# Reading a Nanobody Interface, One Replacement at a Time

The target was a LytR/AlgR family response regulator transcription factor from Perlabentimonas gracilis, and the sequence used may be only one domain of it. Regulators of this family typically control genes by binding DNA.

Target sequence: MTLYNRKLQVPFRGKSRLLPLDEILYACWKDGKTIIHAKEIDGLWLAKPLKEVEETLVPLGFARVNHSTLVNLNHVTKLQGHPERYVLVSGTHRIDVSQRKYPHIRQLLTQR

The binder was a nanobody of 125 residues, numbered here, like the target, straight along the chain.

Starting design: QVQLVESGGGLVQAGGSLRLACIASGRTSSIYFMAWFRQAPGKEREFVAAISRSGGTTYYGESVKGRFTISRDNAKNTVYLQMNRLKPEDTAVYFCAATDAEGGVLGEPESYDFWGQGTQVTVSS

This is the structural model for those sequences.
């Protein structure tokens, strides 16, 4: 998985697709695959560990919020800490933030 | 290789239900996803639903969400499509598809390498 001019190059059946980083909302680990949720594309999957995707994207404004989900912080519209810890991504996607991750996520979102 | 055989199509009145089955055979252990697509005359294939090998991940096209349910029985290598509250616009040939690729987009037909021959579903008003 590579970056090219602020686009993520993702493999696709012997081809590649260039996905702008701004299109990516979150990625999750499920059923042995990384599922990328983007504005214009739903159901994009990669047979790659989420940790590999995390290592590429965290320097670019993404954060791991729990054991299975990596979120584009530029699309977070709400952070809730009580009674439950979660973020809203793009105003509609509620994603739980683990207790262990919450202080770091709050710090990243408030440093703006 | 993987062979896919659909069954369960037929004629049904609007508001009725059908259950399609897709039996997979061959090298099925490498399949990441199985899916249903449909094609009405003169139209392109439309994504209906997809399910992961484990059954833990399902996806639905917007036109069928809430009415159709995809499921699987791994002991039988069979994927089912339960179609409820059928409408005349659901009339199409329904195709089972499968992919062993290491990446793709679930709703795009080009992501799938293996296809069944299709089964006709006709919904009368």
């Amino acid at each position: 998985m590579t970056l090219y001019n602020r686009k993520l190059q993702v493999p696709f059946r012997g081809k590649s697709r260039l996905l702008p980083l701004d299109e990516i909302l979150y990625a999750c680990w499920k059923d042995g695959k990384t599922i990328i949720h983007a504005k214009e594309i739903d159901g994009l999957w990669l047979a790659k560990p989420l940790k590999e995707v995390e290592e590429t994207l965290v320097p670019l404004g993404f954060a791991r919020v729990n054991h299975s989900t990596l979120v584009n912080l530029n699309h977070v519209t709400k952070l809730q800490g009580h009674p439950e810890r979660y973020v809203l991504v793009s105003g509609t996607h509620r994603i739980d933030v683990s207790q262990r991750k919450y202080p770091h996520i709050r710090q990243l979102l408030t440093q703006r | 290789q993987v062979q896919l055989v659909e069954s369960g199509g037929g004629l049904v009145q609007a508001g009725g239900s059908l259950r399609l089955a897709c039996i997979a055979s061959g090298r099925t252990s490498s399949i990441y996803f199985m899916a249903w697509f449909r094609q009405a005359p003169g139209k392109e294939r439309e994504f209906v639903a997809a399910i992961s090998r484990s059954g833990g991940t399902t996806y639905y096209g917007e036109s069928v969400k809430g009415r159709f349910t995809i499921s699987r029985d791994n002991a039988k290598n069979t994927v089912y499509l339960q179609m409820n509250r059928l409408k005349p616009e659901d009339t199409a040939v329904y195709f089972c598809a499968a992919t062993d690729a290491e990446g793709g987009v679930l709703g795009e037909p080009e992501s799938y390498d293996f296809w069944g021959q299709g089964t006709q579903v006709t919904v009368s008003s």

Nothing here was measured in a laboratory: the structures were modelled, and each effect was called from a structure prediction model's score for the interface.

In the starting model, the third loop (CDR3) did most of the work. Binder residues Glu102, Gly104 and Leu106 formed backbone-to-backbone hydrogen bonds with target residues Ala47, Trp45 and Gly43. Further along, binder Glu108 and Asp113 formed salt bridges with target Arg17 and Arg13. In CDR2, Ser52, Ser54 and Thr57 formed hydrogen bonds to target Asp31. In CDR1, Tyr32 and Phe33 lay over target Lys33, with Tyr32 also reaching Ala47 and Phe33 reaching Trp45. This was the first incumbent, the design each step had to beat.

## Step 1: Gly104Tyr

The first replacement put tyrosine at position 104, in the middle of CDR3. It was a much poorer predicted binder, and the incumbent stayed. Gly104 had paired its backbone with the backbone of target Trp45; with Tyr104, the model found no dependable placement. A likely reason is size: glycine has no side chain, and tyrosine brings a large one to a close backbone contact.

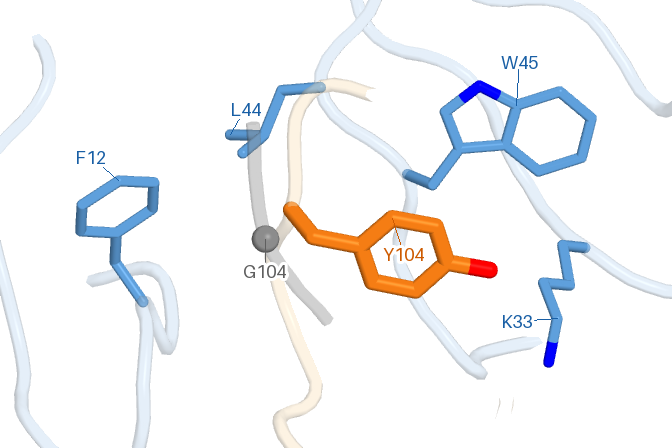
Close-up of Gly104Tyr with target Phe12, Lys33, Leu44 and Trp45; the old side chain is gray, the new one orange and the target's residues blue. In every panel, a dashed line is a polar contact in that particular model; only those that persist from model to model count as bonds in the text.

## Step 2: Asp113Gly

This replacement removed the side chain at position 113, late in CDR3. It was predicted to be beneficial, so Gly113 was carried forward. The contacts do not explain why. Asp113 had formed a salt bridge with target Arg13, and Gly113 made only marginal contact there. Elsewhere, Tyr32 gained contact with target Trp45 and the Gly104 backbone gained a second hydrogen bond to it, while Gly56, Tyr59 and Val105 each lost a contact.

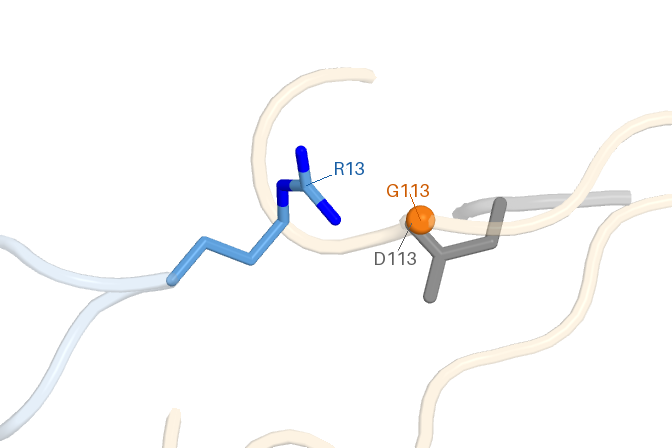
Close-up of Asp113Gly with target Arg13.

## Step 3: Tyr112Arg

Next door, position 112 went from tyrosine to arginine. Predicted affinity was far lower, and the incumbent was retained. Tyr112 had made only slight contact with target Arg13, and the arginine variant gave no settled pose. Like charges repel, so a second arginine near target Arg13 may well have been unwelcome.

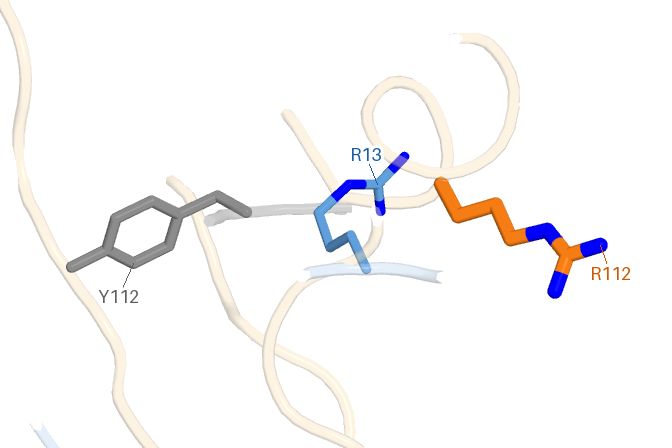
Close-up of Tyr112Arg, laid onto the earlier design's pose, with target Arg13.

## Step 4: Tyr32Ile

In CDR1, isoleucine replaced tyrosine at position 32. The replacement was predicted to be neutral, and the incumbent kept its tyrosine. Tyr32 had rested against target Trp45 and Ala47; Ile32 kept the tryptophan but lost the alanine, while binder Val105 picked up target Leu44. Any greasy side chain can lie against a tryptophan, which may be why the aromatic ring was not missed.

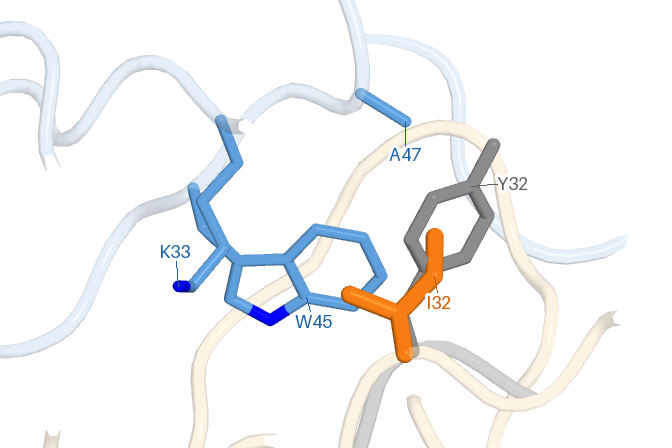
Close-up of Tyr32Ile with target Lys33, Trp45 and Ala47.

## Step 5: Tyr32Gly, Phe33Leu, Leu106Gln and Ser111Pro

Four replacements arrived together, two in CDR1 and two in CDR3. As a group they were predicted to impair binding severely, and none was kept. Before, Tyr32 and Phe33 had covered target Trp45, and Leu106 had lain on Gly43 and Trp45 while pairing its backbone with Gly43. Ser111 had touched Phe12 and Arg13 only lightly. Afterward the model offered no reliable pose. Putting polar glutamine in leucine's greasy setting may have hurt, but the group cannot be pulled apart.

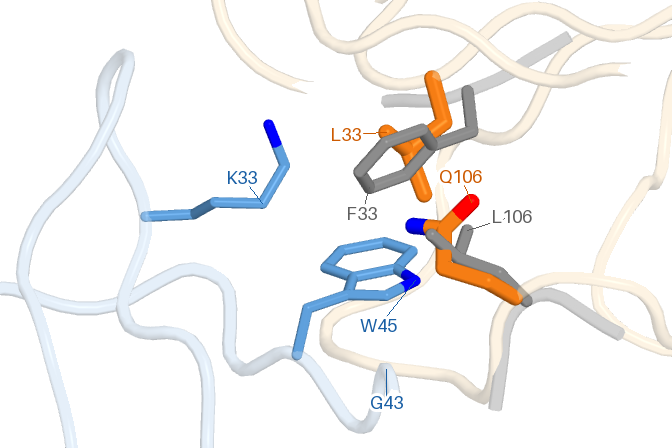
Close-up of Leu106Gln and Phe33Leu with target Lys33, Gly43 and Trp45.

## Step 6: Tyr32Phe, Gly56Ser, Thr99Tyr and Gly104Leu

Another group of four spanned all three loops. The result was a far poorer predicted binder, so the incumbent stood. Tyr32 and Thr99 had both rested on target Trp45, Gly104 had held that residue by two backbone hydrogen bonds, and Gly56 had only grazed Asp31. None of these contacts could be traced in the new model, whose placement was unsettled. Leu104 again added bulk where glycine had none, a plausible contributor but not an isolated one.

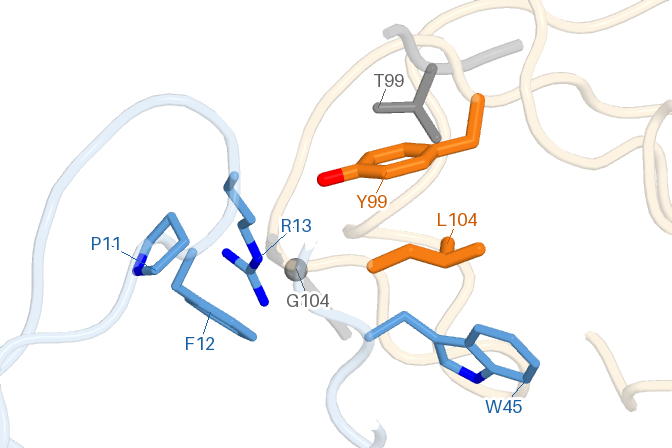
Close-up of Gly104Leu and Thr99Tyr with target Pro11, Phe12, Arg13 and Trp45.

## Step 7: Gly104Met

Here position 104 was changed alone, to methionine. The replacement was predicted to be strongly deleterious, and Gly104 remained. The glycine's two backbone hydrogen bonds to target Trp45 gave way to a model without a trustworthy pose. Methionine is flexible and greasy, quite unlike tyrosine, yet it shares the feature of needing room, which again points to size.

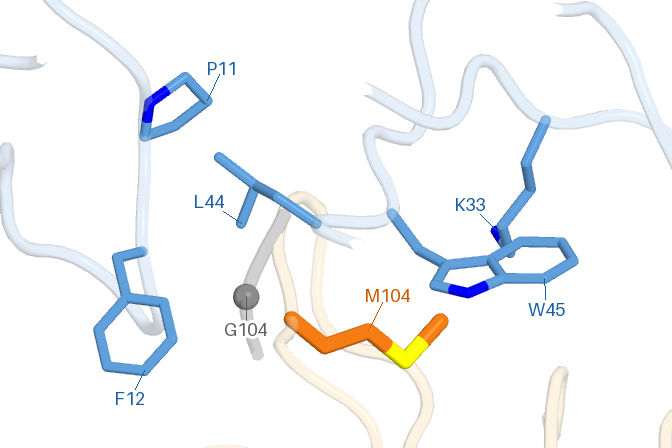
Close-up of Gly104Met with target Pro11, Phe12, Lys33, Leu44 and Trp45.

## Step 8: Gly104Pro

Proline, a compact and rigid residue, was the next replacement at position 104. Predicted affinity dropped sharply, and the incumbent was unchanged. The glycine's backbone bonds to target Trp45 could no longer be seen, because the model did not settle on a placement. Even this smaller side chain may have been too much beside the tryptophan.

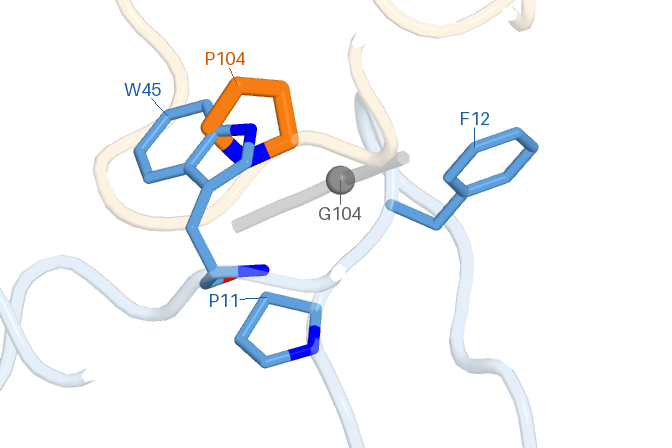
Close-up of Gly104Pro, laid onto the earlier design's pose, with target Pro11, Phe12 and Trp45.

## Step 9: Tyr32Arg, Ser54Leu, Tyr59Leu and Leu106His

This step made one replacement in CDR1, two in CDR2 and one in CDR3. Together they gave a much poorer predicted binder, and all four were dropped. The incumbent had Tyr32 on target Trp45 and Ala47, Ser54 hydrogen-bonded to Asp31, Tyr59 lightly touching Ile35 and Gly43, and Leu106 on Gly43 and Trp45. No dependable pose replaced them. Leucine has no polar group with which to renew serine's bond to Asp31, though the blame cannot be assigned to any one change.

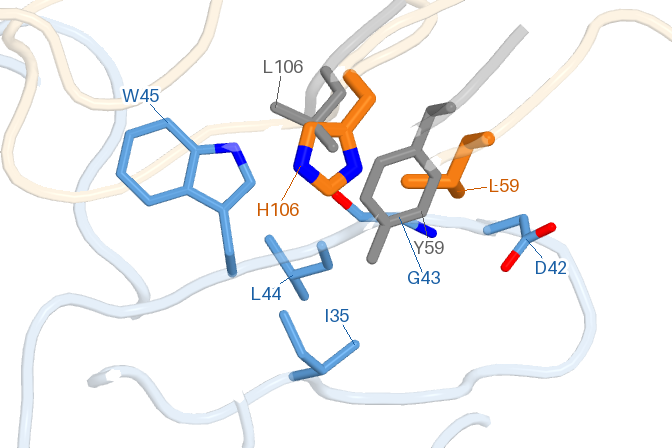
Close-up of Leu106His and Tyr59Leu with target Ile35, Asp42, Gly43, Leu44 and Trp45.

## Step 10: Leu106Ile

At position 106, in CDR3, isoleucine took leucine's place. This was a better predicted binder, and Ile106 joined Gly113 in the incumbent. The residue's own contacts were the same before and after: backbone pairing with target Gly43, and a side chain lying on Gly43 and Trp45. Around it, Tyr59 regained Gly43 and Ser111 regained Trp45, while Tyr32 lost Trp45 and Gly104 lost its second bond. Both side chains are greasy and equal in size, so the contacts do not say why one was preferred.

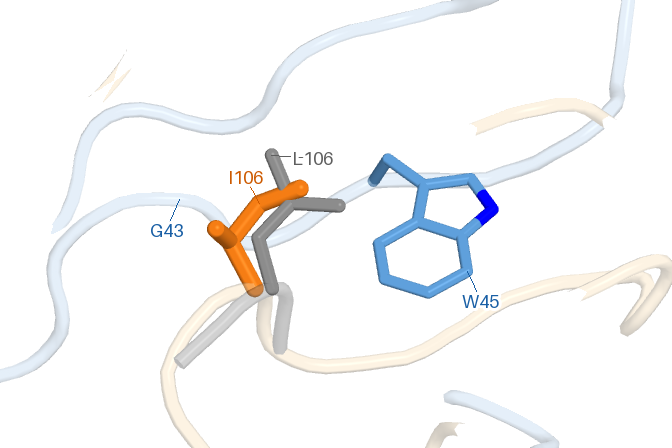
Close-up of Leu106Ile with target Gly43 and Trp45.

## Step 11: Thr57Asn

In CDR2, asparagine replaced threonine at position 57. The replacement was predicted to be deleterious, and Thr57 stayed. Threonine had formed a hydrogen bond to target Asp31; asparagine lay against Lys30 instead. Losing that bond might have contributed, but asparagine is polar too, and the contacts give no firm explanation.

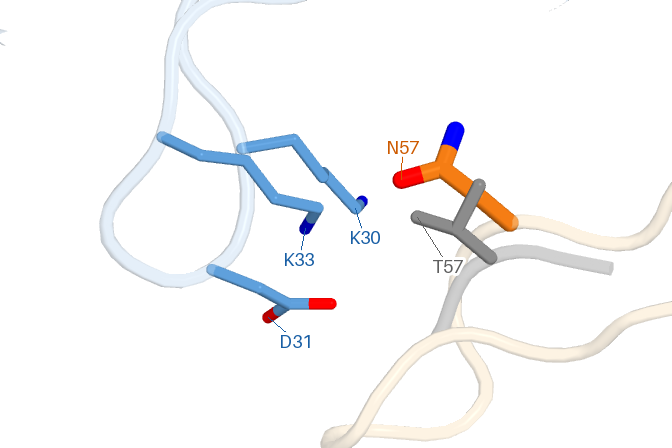
Close-up of Thr57Asn with target Lys30, Asp31 and Lys33.

## Step 12: Tyr32Gln, Phe33Met, Gly56Arg and Gly103Val

Four more replacements were combined, two in CDR1, one in CDR2 and one in CDR3. The combination was predicted to impair binding, and the incumbent held. There were real gains: Arg56 formed a salt bridge with target Asp31, as their opposite charges would suggest, and Val103 lay on Pro11 and Leu46, where Gly103 had barely reached. Gln32 kept hold of Lys33 but lost Ala47, and Met33 kept Trp45 but lost Lys33. Binder Glu108, however, lost its salt bridge with target Arg17, which may have outweighed the gains.

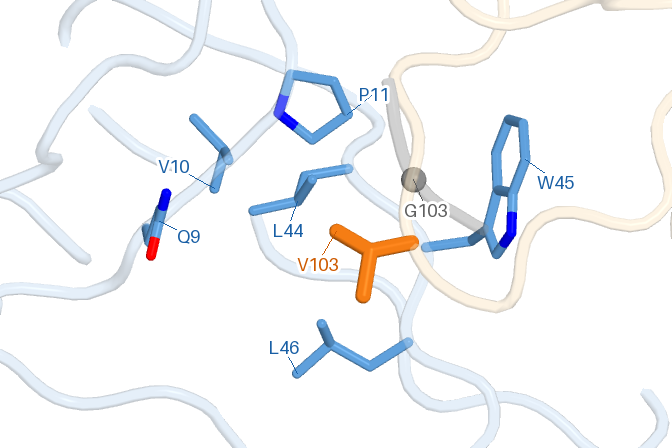
Close-up of Gly103Val with target Gln9, Val10, Pro11, Leu44, Trp45 and Leu46.

## Step 13: Thr57Gln

Position 57 was then changed to glutamine. Predicted affinity was about the same, and the incumbent kept its threonine. Thr57's hydrogen bond to target Asp31 was lost, but Gln57 formed one to Lys33 and lay along Lys30 and Ile35, while the Ser54 backbone bonded to Asp31. Glutamine's longer polar side chain probably made up elsewhere for what it gave up.

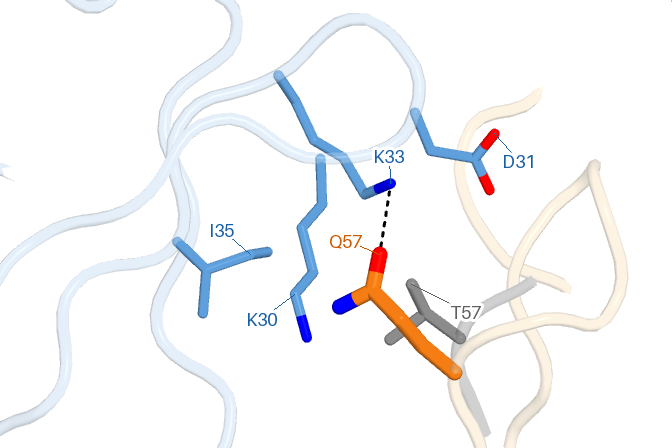
Close-up of Thr57Gln with target Lys30, Asp31, Lys33 and Ile35.

## Step 14: Phe33Met, Gly56Leu, Gly103Asp and Gly113Asp

This group touched all three loops and returned aspartate to position 113. Together the replacements were predicted to improve binding, and all four were carried forward. Asp103 hydrogen-bonded to the backbone of target Arg13 and lay against Pro11, Phe12 and Leu46, where Gly103 had made only faint contact. Asp113 restored the salt bridge with Arg13. By contrast, Met33 gave up Phe33's contacts with Lys33 and Trp45, and Leu56 found no steady partner. Two negative charges near an arginine offer a sensible reason, but no single replacement can claim the gain.

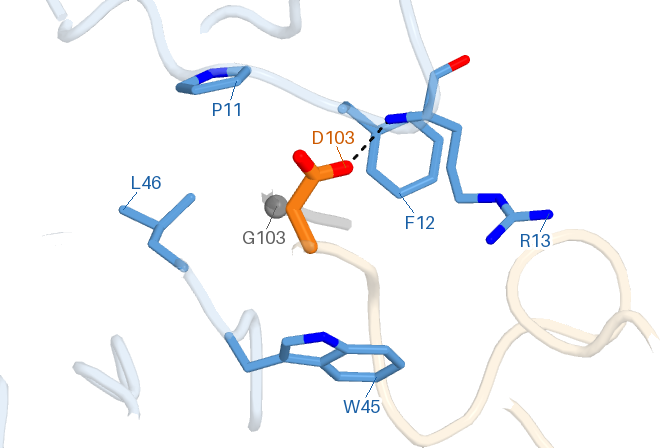
Close-up of Gly103Asp with target Pro11, Phe12, Arg13, Trp45 and Leu46.

## Step 15: Thr57Ser

Serine came next at position 57, now in the updated incumbent. It was predicted to be neutral, so threonine was retained. In this incumbent Thr57 rested on target Lys30; Ser57 instead formed a hydrogen bond to Asp31. The two side chains are small and carry the same polar group, which fits the even result.

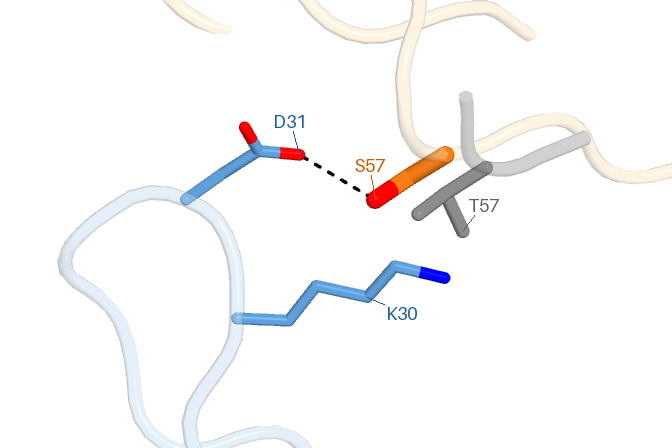
Close-up of Thr57Ser with target Lys30 and Asp31.

## Step 16: Asp103Trp

Tryptophan replaced the new aspartate at position 103. It was a far poorer predicted binder, and Asp103 stayed. The aspartate's hydrogen bond to the Arg13 backbone and its contacts with target Pro11, Phe12 and Leu46 were replaced by no convincing pose. Tryptophan is bulky and lacks the negative charge that suits a neighborhood containing an arginine.

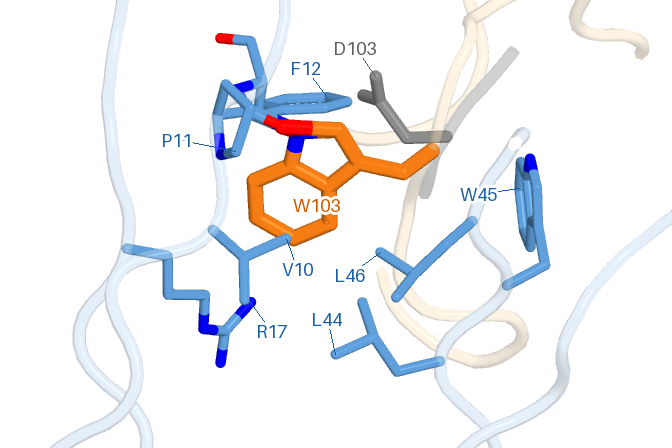
Close-up of Asp103Trp with target Val10, Pro11, Phe12, Arg17, Leu44, Trp45 and Leu46.

## Step 17: Asp103Tyr

Tyrosine, aromatic but with a polar hydroxyl, was placed at the same position. Binding was predicted to be badly impaired, and the incumbent was kept. Once more the aspartate's contacts vanished along with a reliable placement. A polar group alone did not stand in for aspartate, perhaps because the charge was still missing.

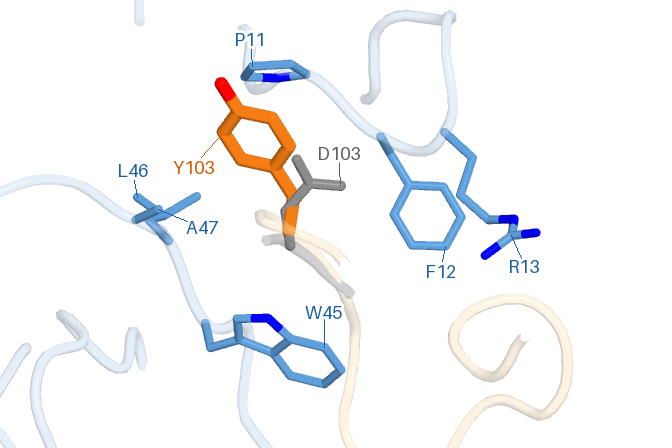
Close-up of Asp103Tyr with target Pro11, Phe12, Arg13, Trp45, Leu46 and Ala47.

## Step 18: Gly104Thr

Back at position 104, threonine replaced glycine. Predicted affinity was much lower, and Gly104 was left in place. Its backbone pairing with target Trp45 had no counterpart in the new model, which reached no stable answer. Threonine is modest in size and polar, so bulk of any kind looks like the likeliest problem here.

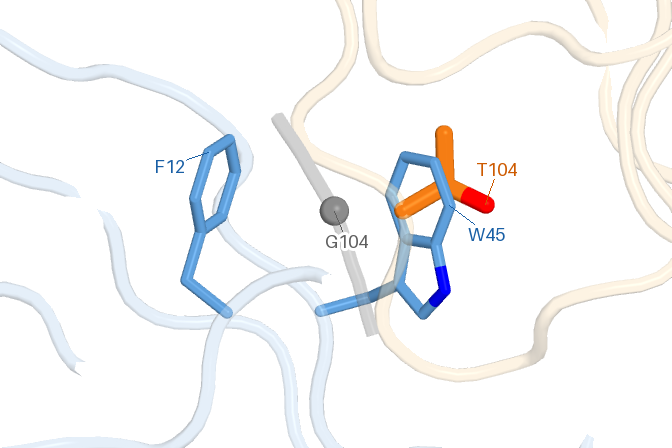
Close-up of Gly104Thr, laid onto the earlier design's pose, with target Phe12 and Trp45.

## Step 19: Asp103Ile

Isoleucine was then tried at position 103. The replacement was predicted to be strongly deleterious, and the incumbent stayed. This time contacts could be read: Ile103 lay on target Val10 and Leu46, but the side-chain bond to the Arg13 backbone was gone. Ser111's backbone bonded to Arg13 instead, while Val105 lost Phe12 and Ser111 lost Trp45. An uncharged, greasy side chain could not replace aspartate's polar contact.

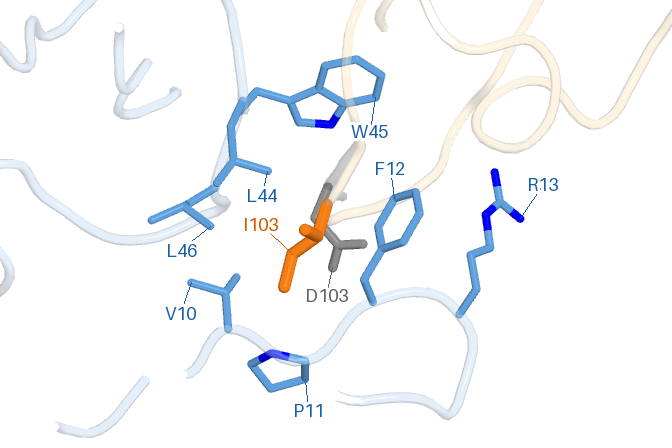
Close-up of Asp103Ile with target Val10, Pro11, Phe12, Arg13, Leu44, Trp45 and Leu46.

## What This Target Wants from a Binder

The best design overall was the one from step 14, with a far higher predicted affinity than the start. It differed by Phe33Met, Gly56Leu, Gly103Asp and Leu106Ile; position 113 was aspartate again.

Final design: QVQLVESGGGLVQAGGSLRLACIASGRTSSIYMMAWFRQAPGKEREFVAAISRSGLTTYYGESVKGRFTISRDNAKNTVYLQMNRLKPEDTAVYFCAATDAEDGVIGEPESYDFWGQGTQVTVSS

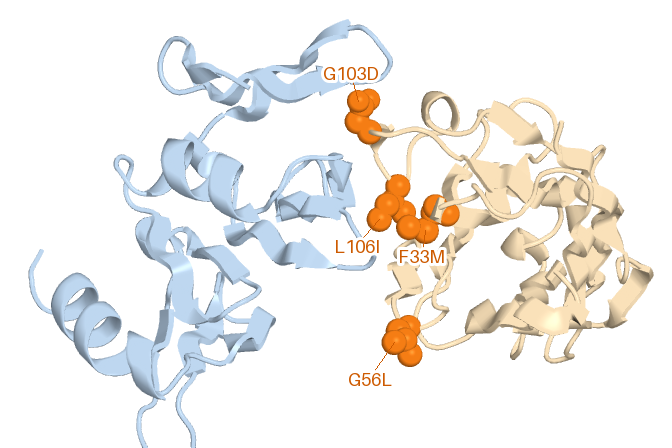
The whole final complex, with the target in pale blue, the binder in pale orange and the side chains that differ from the start as orange spheres.

The predictions favor a CDR3 that runs its backbone along target residues 43 to 47, through binder positions 102, 104 and 106. Position 104 should stay glycine: tyrosine, methionine, proline and threonine each failed there alone, and leucine failed within a group. Position 106 favors a greasy side chain, with isoleucine ahead of leucine; glutamine and histidine appeared only in losing groups.

Around target Arg13 and Arg17, negative charge looks useful. Aspartate at 103 clearly outperformed tryptophan, tyrosine and isoleucine, although it arrived in a group. Glu108 pairs with Arg17 in the final model but was never changed. Position 113 is less certain, since glycine helped in one setting and aspartate returned within a winning group. Arginine at 112 is best avoided.

Near target Asp31, small polar residues at 52 and 54 supply hydrogen bonds, though neither was tested alone. Position 57 accepts threonine, serine or glutamine about equally, but asparagine less well. At 32, tyrosine and isoleucine were equivalent. Met33 and Leu56 came along with the winning group without steady contacts of their own, so their value remains open.